# Antibody Fv design against a Mucilaginibacter Knr4/Smi1-like protein

Target, a Knr4/Smi1-like domain-containing protein: MEKWVTEAIELWKADGVKLNAGSSLKELEGVERRNGFKFPDDFKILYAHVNGFEDFDSRGFMLSLWSTGRIIEENDISMDCIMFADFSLSVCQYGFEKKTGRIFKAYTHFQQGGEYLTDSFREFIDLFNSESELLF

Starting Fv: VH: EVQLVESGGGLVQPGGSLRLSCATSGYIDDSPFMHWMRQAPGKGLEWVAGIKVRNGKASYADSVKGRFTISVDKSKNTLYLQMNSLRAEDTAVYYCARTVVIENGGKFLVIAVWGQGTLVTVSS VL: DIQMTQSPSSLSASVGDRVTITCRASQDIKYFLNWYQQKPGKAPKLLIYYVINLKSGVPSRFSGSGSGTDYTLTISSLQPEDFATYYCQQNLRMHQTFGAGTKVEIK

The predicted pose of the binder on its target:
Amino acid sequence: MEKWVTEAIELWKADGVKLNAGSSLKELEGVERRNGFKFPDDFKILYAHVNGFEDFDSRGFMLSLWSTGRIIEENDISMDCIMFADFSLSVCQYGFEKKTGRIFKAYTHFQQGGEYLTDSFREFIDLFNSESELLF
Amino acid sequence: EVQLVESGGGLVQPGGSLRLSCATSGYIDDSPFMHWMRQAPGKGLEWVAGIKVRNGKASYADSVKGRFTISVDKSKNTLYLQMNSLRAEDTAVYYCARTVVIENGGKFLVIAVWGQGTLVTVSS
Amino acid sequence: DIQMTQSPSSLSASVGDRVTITCRASQDIKYFLNWYQQKPGKAPKLLIYYVINLKSGVPSRFSGSGSGTDYTLTISSLQPEDFATYYCQQNLRMHQTFGAGTKVEIK
């Protein structure tokens, strides 16, 4: 297990977050097919060890990382993006832009368009774990 | 519908200690967060401390950090504020408050339930 | 900390007047802006959450607007029971901050 994955899991457990068991490659490939998007390697490395948070559980001030089941439920192939995390019960959501693989945030409750956040999932996890001001 | 009742206020000398309680009529585990607010006589509202009920993780205003401790006893449905090293500027009405989730086309976290307050006076 | 600057600090108006209260945040608060009413001797009461949503039981003469750093509470036709102090509040962060309040006096 890569060190950054171990550190993330340790942080989330210390926060009292209930974590789902890791996903299989077959399960992840199913999510990819349903959404027409290939997840980057760092996403797959993390999700092989932990399949996001138990639905609606959160770390810090209401930051949540979604299970594959929730990703399937909240996204579809027609979307330009695939959402995988949120702030404040989906007032703000975080996702991949399917064309570029870059990560953006969107205030979906207010129909505000997406705003670029970071280039990679690994960088997103650093922002997520530090509760960076950029997330908000 | 849910009621919050504060108690434990009173007169205390500077440097003293006091513990406030906030009894809830509802199931406290239903709250994502609980808070203490205060209002000095004739002044505005100030957030003092908050706690994530699920895991007990607390946050504090700089003015009280290191002196005050927020806590929850889930078995008693009670929020507490332990106040140590009290100062004259801590004189205020103290309110407990509860974050709820309001559903209105989406889910919104908002502080919507307040107690009626308990007065703390720090004076020699 | 996110500072909330509220204006005016007080105002006097007649029954039936339109009243406007403004709130400016020190940074973009992304619609995480709520309004509270407080009457003398009472706890604050939620009026509007997330800029535009009226709390159940709040009369339709109250409305909110704004985005970014600038937000407004409007009372379209002031009533005698609207005599109170009004506070804006941000809840983007765990550390909640309030405006200093606007006292509305009925004349």

The site is mostly loops. Its hydrophobic surface includes Phe61, Met62, Phe87, Leu89, Val91, Tyr107, Phe110 and Phe136, accompanied by the charged Asp15, Lys18, Asp57 and Glu133. Binder residues are marked VH or VL and numbered sequentially along each chain.

All structures and binding effects here are computed, and none has been tested experimentally. Each variant is built on and compared with the current lead, initially the starting Fv.

## 1. VH Arg54Val

VH Arg54, in CDR-H2, forms a salt bridge with target Asp57 but sits near the like-charged target Lys18. Scoring Arg54Val suggests essentially unchanged binding, so the lead stays. Valine makes no lasting contact. Losing an attraction and a repulsion together may roughly cancel out.

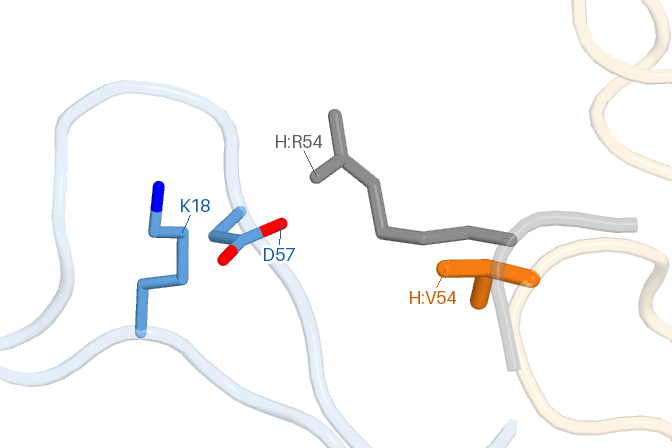
VH Arg54Val near target Lys18 and Asp57, with the old side chain gray, the new one orange and target residues blue. Here and below, any dashes link polar atoms that lie close in one sampled model; the text counts only contacts that most of the models share.

## 2. VL Phe32Ile

VL Phe32, in CDR-L1, rests against target Phe87, Ser88, Val91 and Tyr107. If isoleucine is introduced, binding is predicted to stay about the same, and the mutation is set aside. Isoleucine still touches target Phe87 and Val91, so a smaller hydrophobe seems adequate. New CDR-H2 salt bridges may also compensate.

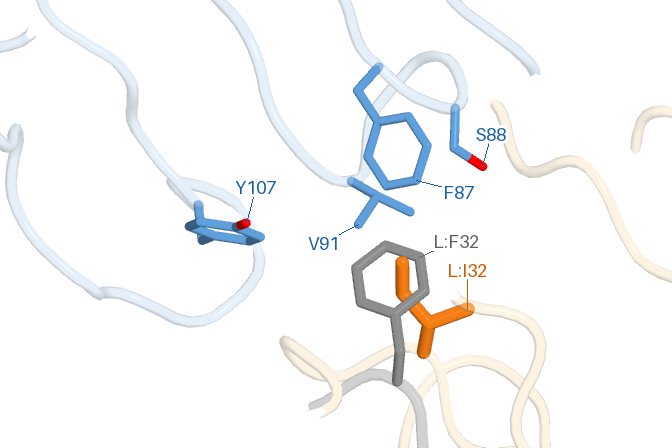
VL Phe32Ile with target Phe87, Ser88, Val91 and Tyr107.

## 3. VL Gln96Leu

VL Gln96, in CDR-L3, only grazes target Phe61. The Gln96Leu variant is predicted to bind far better and becomes the current lead.

Leucine itself has no persistent target contact. Instead, VH Lys107 in CDR-H3 gains contact with target Phe56 and backbone hydrogen bonds to target Ser90. The benefit is probably indirect: this position typically lies where VH meets VL, and a hydrophobe there may help seat CDR-H3.

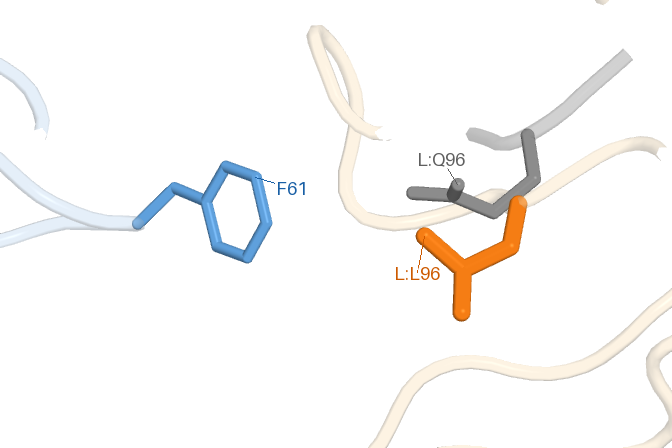
VL Gln96Leu with target Phe61.

## 4. VH Ser31Ala, VH Val101Ile and VL Lys30Phe

VH Ser31 has no regular target contact, VH Val101 touches target Leu89, and VL Lys30 lies against target Tyr107 and Phe136. Predicted affinity improves over the current lead, and all three mutations carry forward.

VH Ala31 remains out of contact, while the longer VH Ile101 adds target Phe56. VL Phe30 offers a ring to the aromatics that the lysine touched. Better hydrophobic packing is plausible, but no single mutation can be credited.

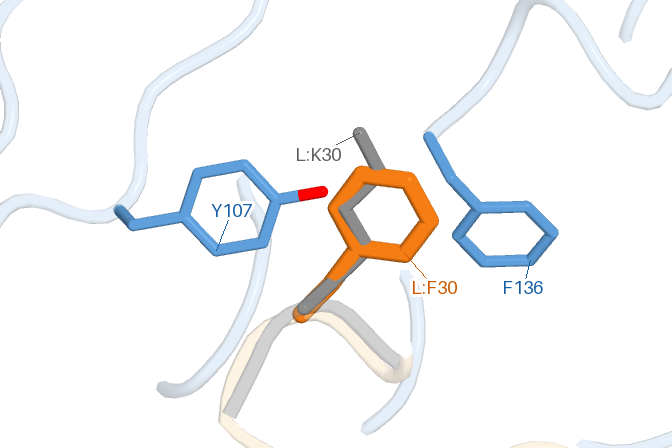
VL Lys30Phe with target Tyr107 and Phe136.

## 5. VL Tyr50Phe

In the current lead, VL Tyr50 of CDR-L2 hydrogen-bonds to target Ser88 and leans on target Val91. Scoring Tyr50Phe suggests much poorer binding, so tyrosine stays.

Phenylalanine touches target Val91, His109 and Phe110 but lacks the hydroxyl for Ser88. The bonds from VH Lys107 to target Ser90 also disappear, suggesting that the hydroxyl helps position the wider interface.

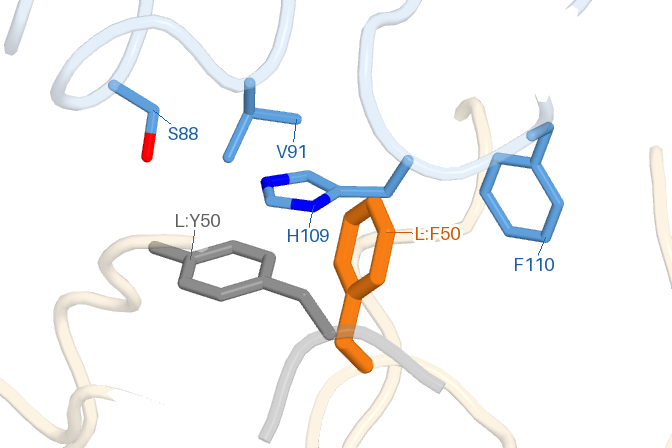
VL Tyr50Phe with target Ser88, Val91, His109 and Phe110.

## 6. VL Tyr50Asp, Val51Ile and Ile52Tyr

Beside VL Tyr50 and its bond to target Ser88, VL Val51 brushes target Phe110 and VL Ile52 presses against it. If all three mutations are introduced, binding is expected to weaken sharply, and none is kept. The complex cannot be modelled reliably. Losing the tyrosine could suffice, though the effects are not separated.

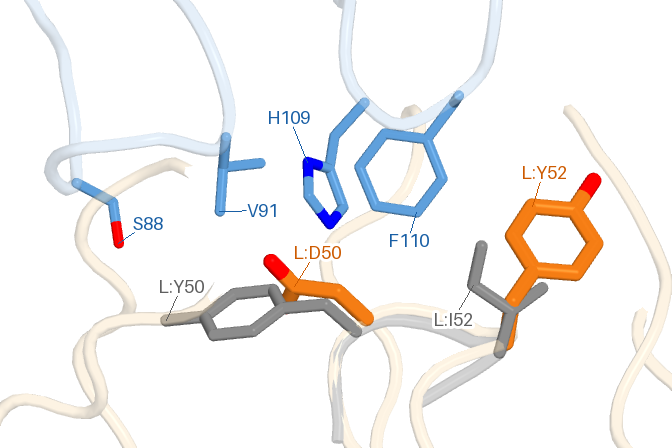
VL Tyr50Asp and Ile52Tyr, laid onto the lead's pose, with target Ser88, Val91, His109 and Phe110.

## 7. VL Tyr50Ser

Serine replaces the tyrosine that contacts target Ser88 and Val91. The Tyr50Ser variant is predicted to bind far worse and is dropped. No dependable pose emerges. Serine has a hydroxyl, but presumably lacks the reach and packing surface that the ring provides.

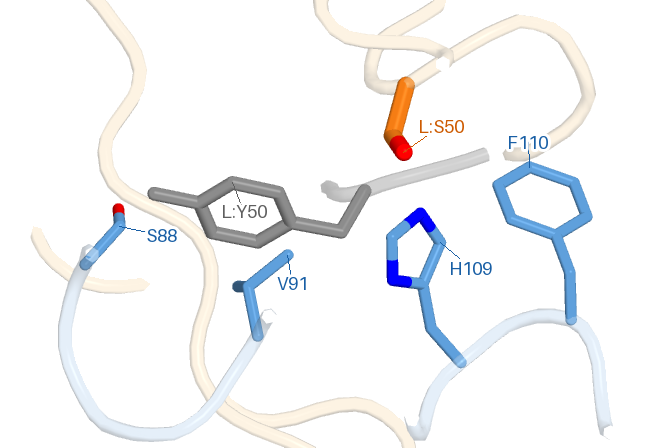
VL Tyr50Ser with target Ser88, Val91, His109 and Phe110.

## 8. VH Ile101Thr, VL Tyr31Pro and VL Arg93Tyr

VH Ile101 contacts target Phe56 and Leu89. VL Tyr31 touches target Tyr107 and Phe110 and hydrogen-bonds to Gln112, while VL Arg93 pairs with target Glu133. Predicted affinity falls steeply, leaving the lead unchanged.

VH Thr101 only skims target Leu89. VL Pro31 retains hydrophobic contacts without the hydrogen bond, and VL Tyr93 meets target Phe136 but forms no salt bridge. Any of these losses could contribute.

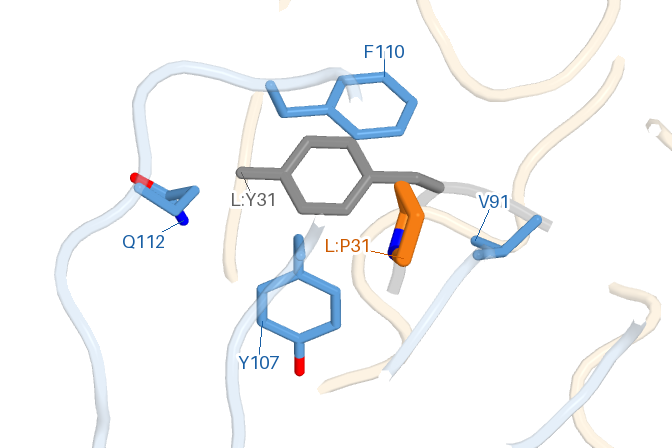
VL Tyr31Pro with target Val91, Tyr107, Phe110 and Gln112.

## 9. VH Lys52Asn

VH Lys52, in CDR-H2, hydrogen-bonds to the side chain and backbone of target Ser58. Scoring Lys52Asn suggests much poorer binding, and lysine is retained.

The shorter asparagine bonds to the target Phe56 backbone instead. The pose shifts, separating VH Phe33 from target Phe61 and breaking the bond from VH Asn55 to target Asp15. Lysine's reach appears to keep the loops aligned.

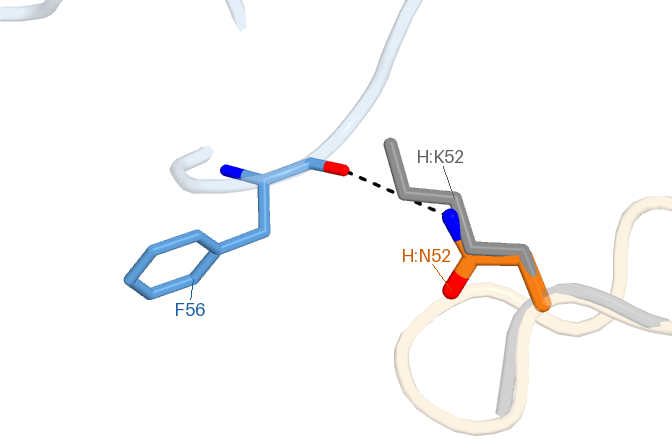
VH Lys52Asn with target Phe56, the old binder laid onto the new pose.

## 10. VL Tyr50Arg

Arginine takes the place of tyrosine beside target Ser88 and Val91. With this mutation, binding is predicted to weaken greatly, so the lead stands. The binder's placement is uncertain. Arginine can donate hydrogen bonds, but its flexible, charged side chain probably suits this partly hydrophobic spot poorly.

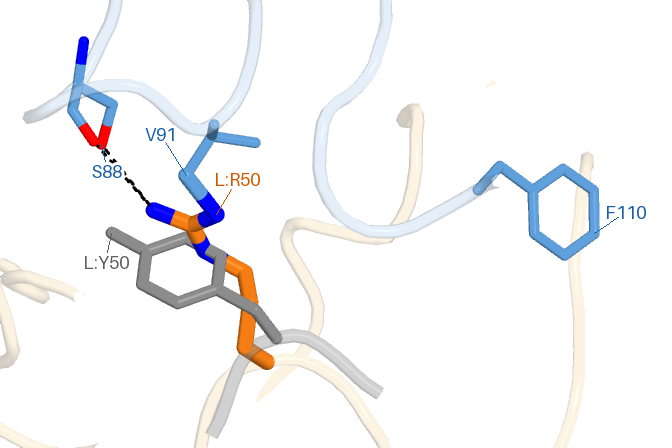
VL Tyr50Arg with target Ser88, Val91 and Phe110.

## 11. VL Arg93Asn

VL Arg93, in CDR-L3, forms a salt bridge with target Glu133. The Arg93Asn variant is predicted to bind much worse and is discarded.

Short, neutral asparagine makes only glancing contact with target Phe61, and VH Lys107 loses its hold on target Phe56 and Ser90. The salt bridge likely anchors this edge, consistent with variant 8.

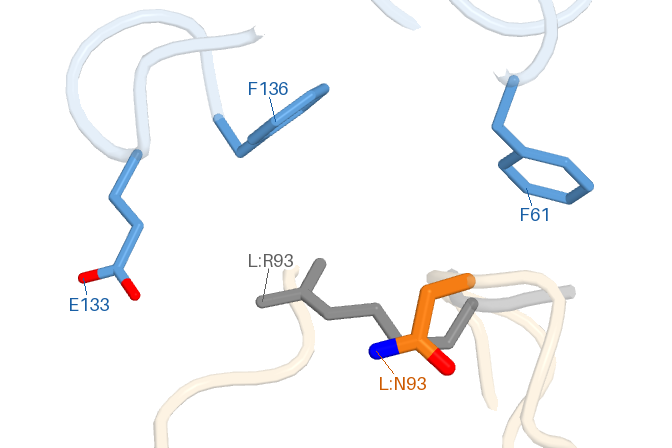
VL Arg93Asn with target Phe61, Glu133 and Phe136.

## 12. VH Arg54Glu

In the current lead, VH Arg54 touches target Lys18 and forms salt bridges with target Glu54 and Asp57. Predicted affinity declines sharply with glutamate, which is not adopted.

The model gives no trustworthy pose. Since valine is tolerated in the starting Fv, repulsion from the target's acids is a likelier cause than loss of arginine alone.

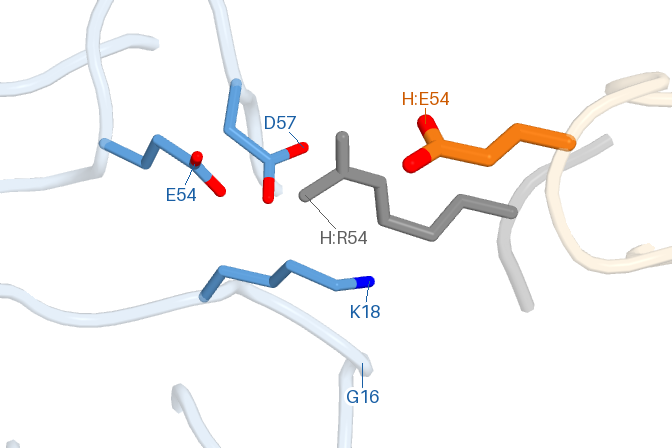
VH Arg54Glu with target Gly16, Lys18, Glu54 and Asp57.

## 13. VH Lys107Arg, VL Phe32Met and VL Tyr50Arg

VH Lys107 lies along target Phe56 and Leu89 and bonds to Ser90. VL Phe32 contacts target Met62, Phe87, Ser88 and Val91, the last two shared with VL Tyr50. Scoring the combination suggests far poorer binding, and it is dropped.

The pose is unresolved. VL Tyr50Arg alone has this effect, so little can be inferred about the other mutations.

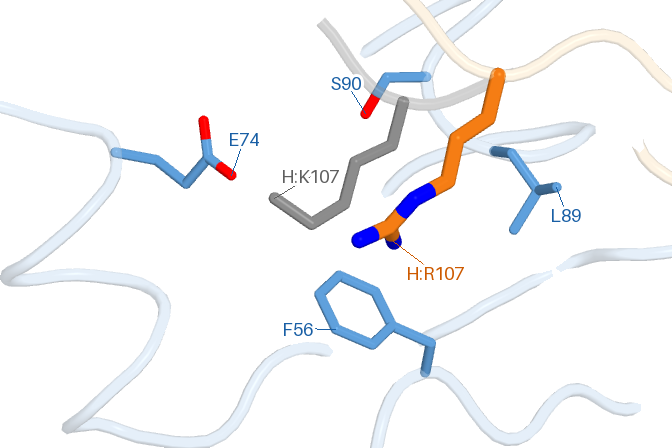
VH Lys107Arg with target Phe56, Glu74, Leu89 and Ser90.

## 14. VL Asn53Tyr

VL Asn53, in CDR-L2, lightly touches target His109. If tyrosine is introduced, binding is expected to weaken greatly, so asparagine stays.

The new ring finds no steady partner, and VH Lys107 loses target Phe56 and Ser90. Local contacts do not explain so large an effect.

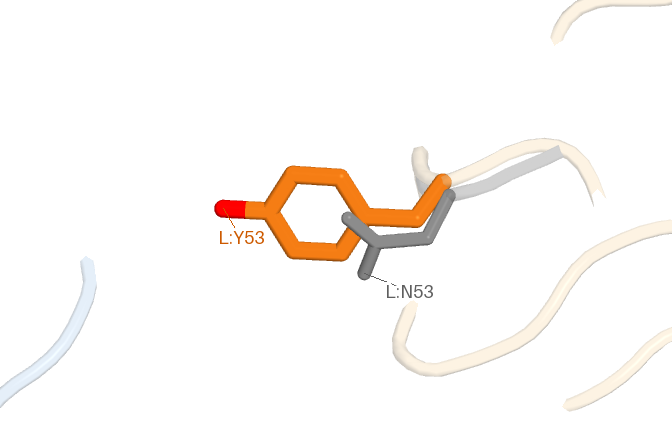
VL Asn53Tyr, with the old binder laid onto the new pose and no target residue close enough to draw.

## 15. VL Tyr50Trp

Tryptophan replaces the tyrosine that bonds to target Ser88 and contacts Val91. The Tyr50Trp variant is predicted to bind far worse and is not kept.

The larger ring touches target Val91 and Phe110 but makes no bond to Ser88. Together, the substitutions here imply that both tyrosine's ring and its hydroxyl matter.

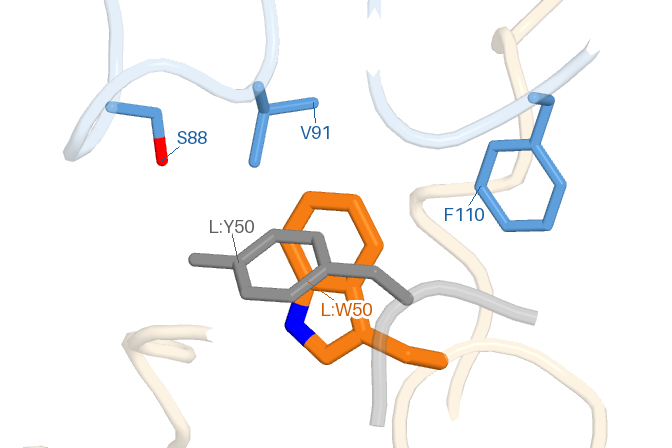
VL Tyr50Trp with target Ser88, Val91 and Phe110.

## 16. VH Gly105Asp, VL Leu92Arg and VL Arg93Pro

VH Gly105 has no sustained target contact, VL Leu92 rests on target Phe136, and VL Arg93 pairs with target Glu133. Predicted affinity drops far below that of the current lead, which is retained.

No credible pose is found. Proline cannot form the salt bridge, and arginine puts charge at a hydrophobic contact, but individual effects remain unknown.

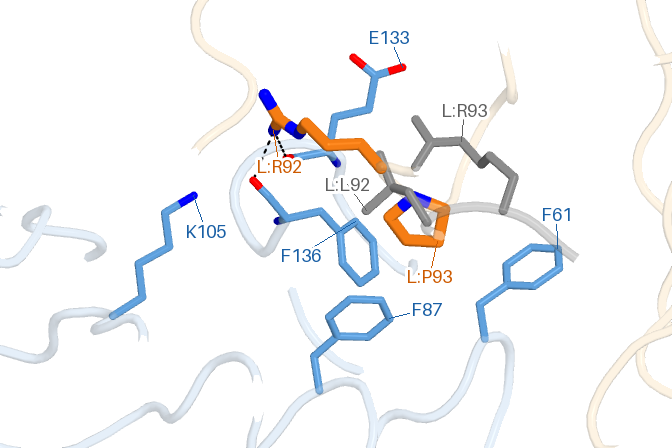
VL Leu92Arg and Arg93Pro with target Phe61, Phe87, Lys105, Glu133 and Phe136.

## 17. VH Lys107Leu

VH Lys107 contacts target Phe56 and Leu89, and its backbone bonds to target Ser90. Scoring Lys107Leu suggests about the same binding, so the lead stays. Leucine preserves all these contacts, implying that backbone placement and an aliphatic surface matter more than charge.

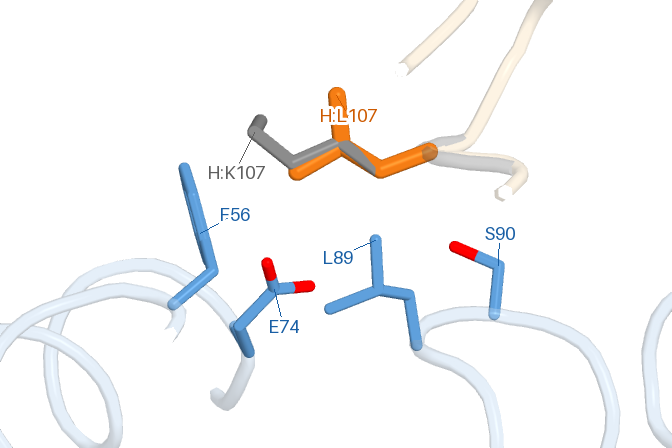
VH Lys107Leu with target Phe56, Glu74, Leu89 and Ser90.

## Final design and what the target favors

Variant 4 is the best overall, carrying VH Ser31Ala, VH Val101Ile, VL Lys30Phe and VL Gln96Leu. Its interface is confidently modelled, and it is predicted to bind far better than the starting Fv.

Final sequence: VH: EVQLVESGGGLVQPGGSLRLSCATSGYIDDAPFMHWMRQAPGKGLEWVAGIKVRNGKASYADSVKGRFTISVDKSKNTLYLQMNSLRAEDTAVYYCARTVIIENGGKFLVIAVWGQGTLVTVSS VL: DIQMTQSPSSLSASVGDRVTITCRASQDIFYFLNWYQQKPGKAPKLLIYYVINLKSGVPSRFSGSGSGTDYTLTISSLQPEDFATYYCQQNLRMHLTFGAGTKVEIK

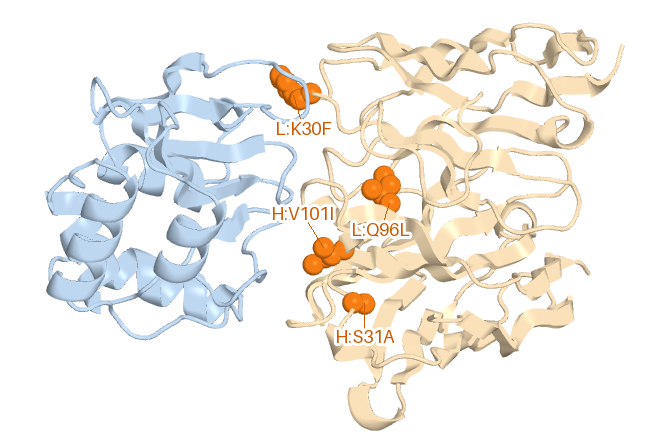
The final complex, with the target pale blue, the binder pale orange and side chains that differ from the start as orange spheres.

The predictions favor hydrophobic packing held in place by specific polar anchors: VL Tyr50 to target Ser88, VL Arg93 to target Glu133, and VH Lys52 to target Ser58. They also favor leucine at VL 96, apparently because it helps the VH 107 backbone pair with target Ser90.

For packing, lysine or leucine at VH 107 suits target Phe56 and Leu89, and phenylalanine or isoleucine at VL 32 suits target Phe87 and Val91. VH Ile101 and VL Phe30 are favored as part of a set with VH Ala31.

The predictions argue against replacing VL Tyr50, even with another aromatic, shortening or neutralizing VH Lys52 or VL Arg93, placing an acid at VH 54, or putting tyrosine at VL 53.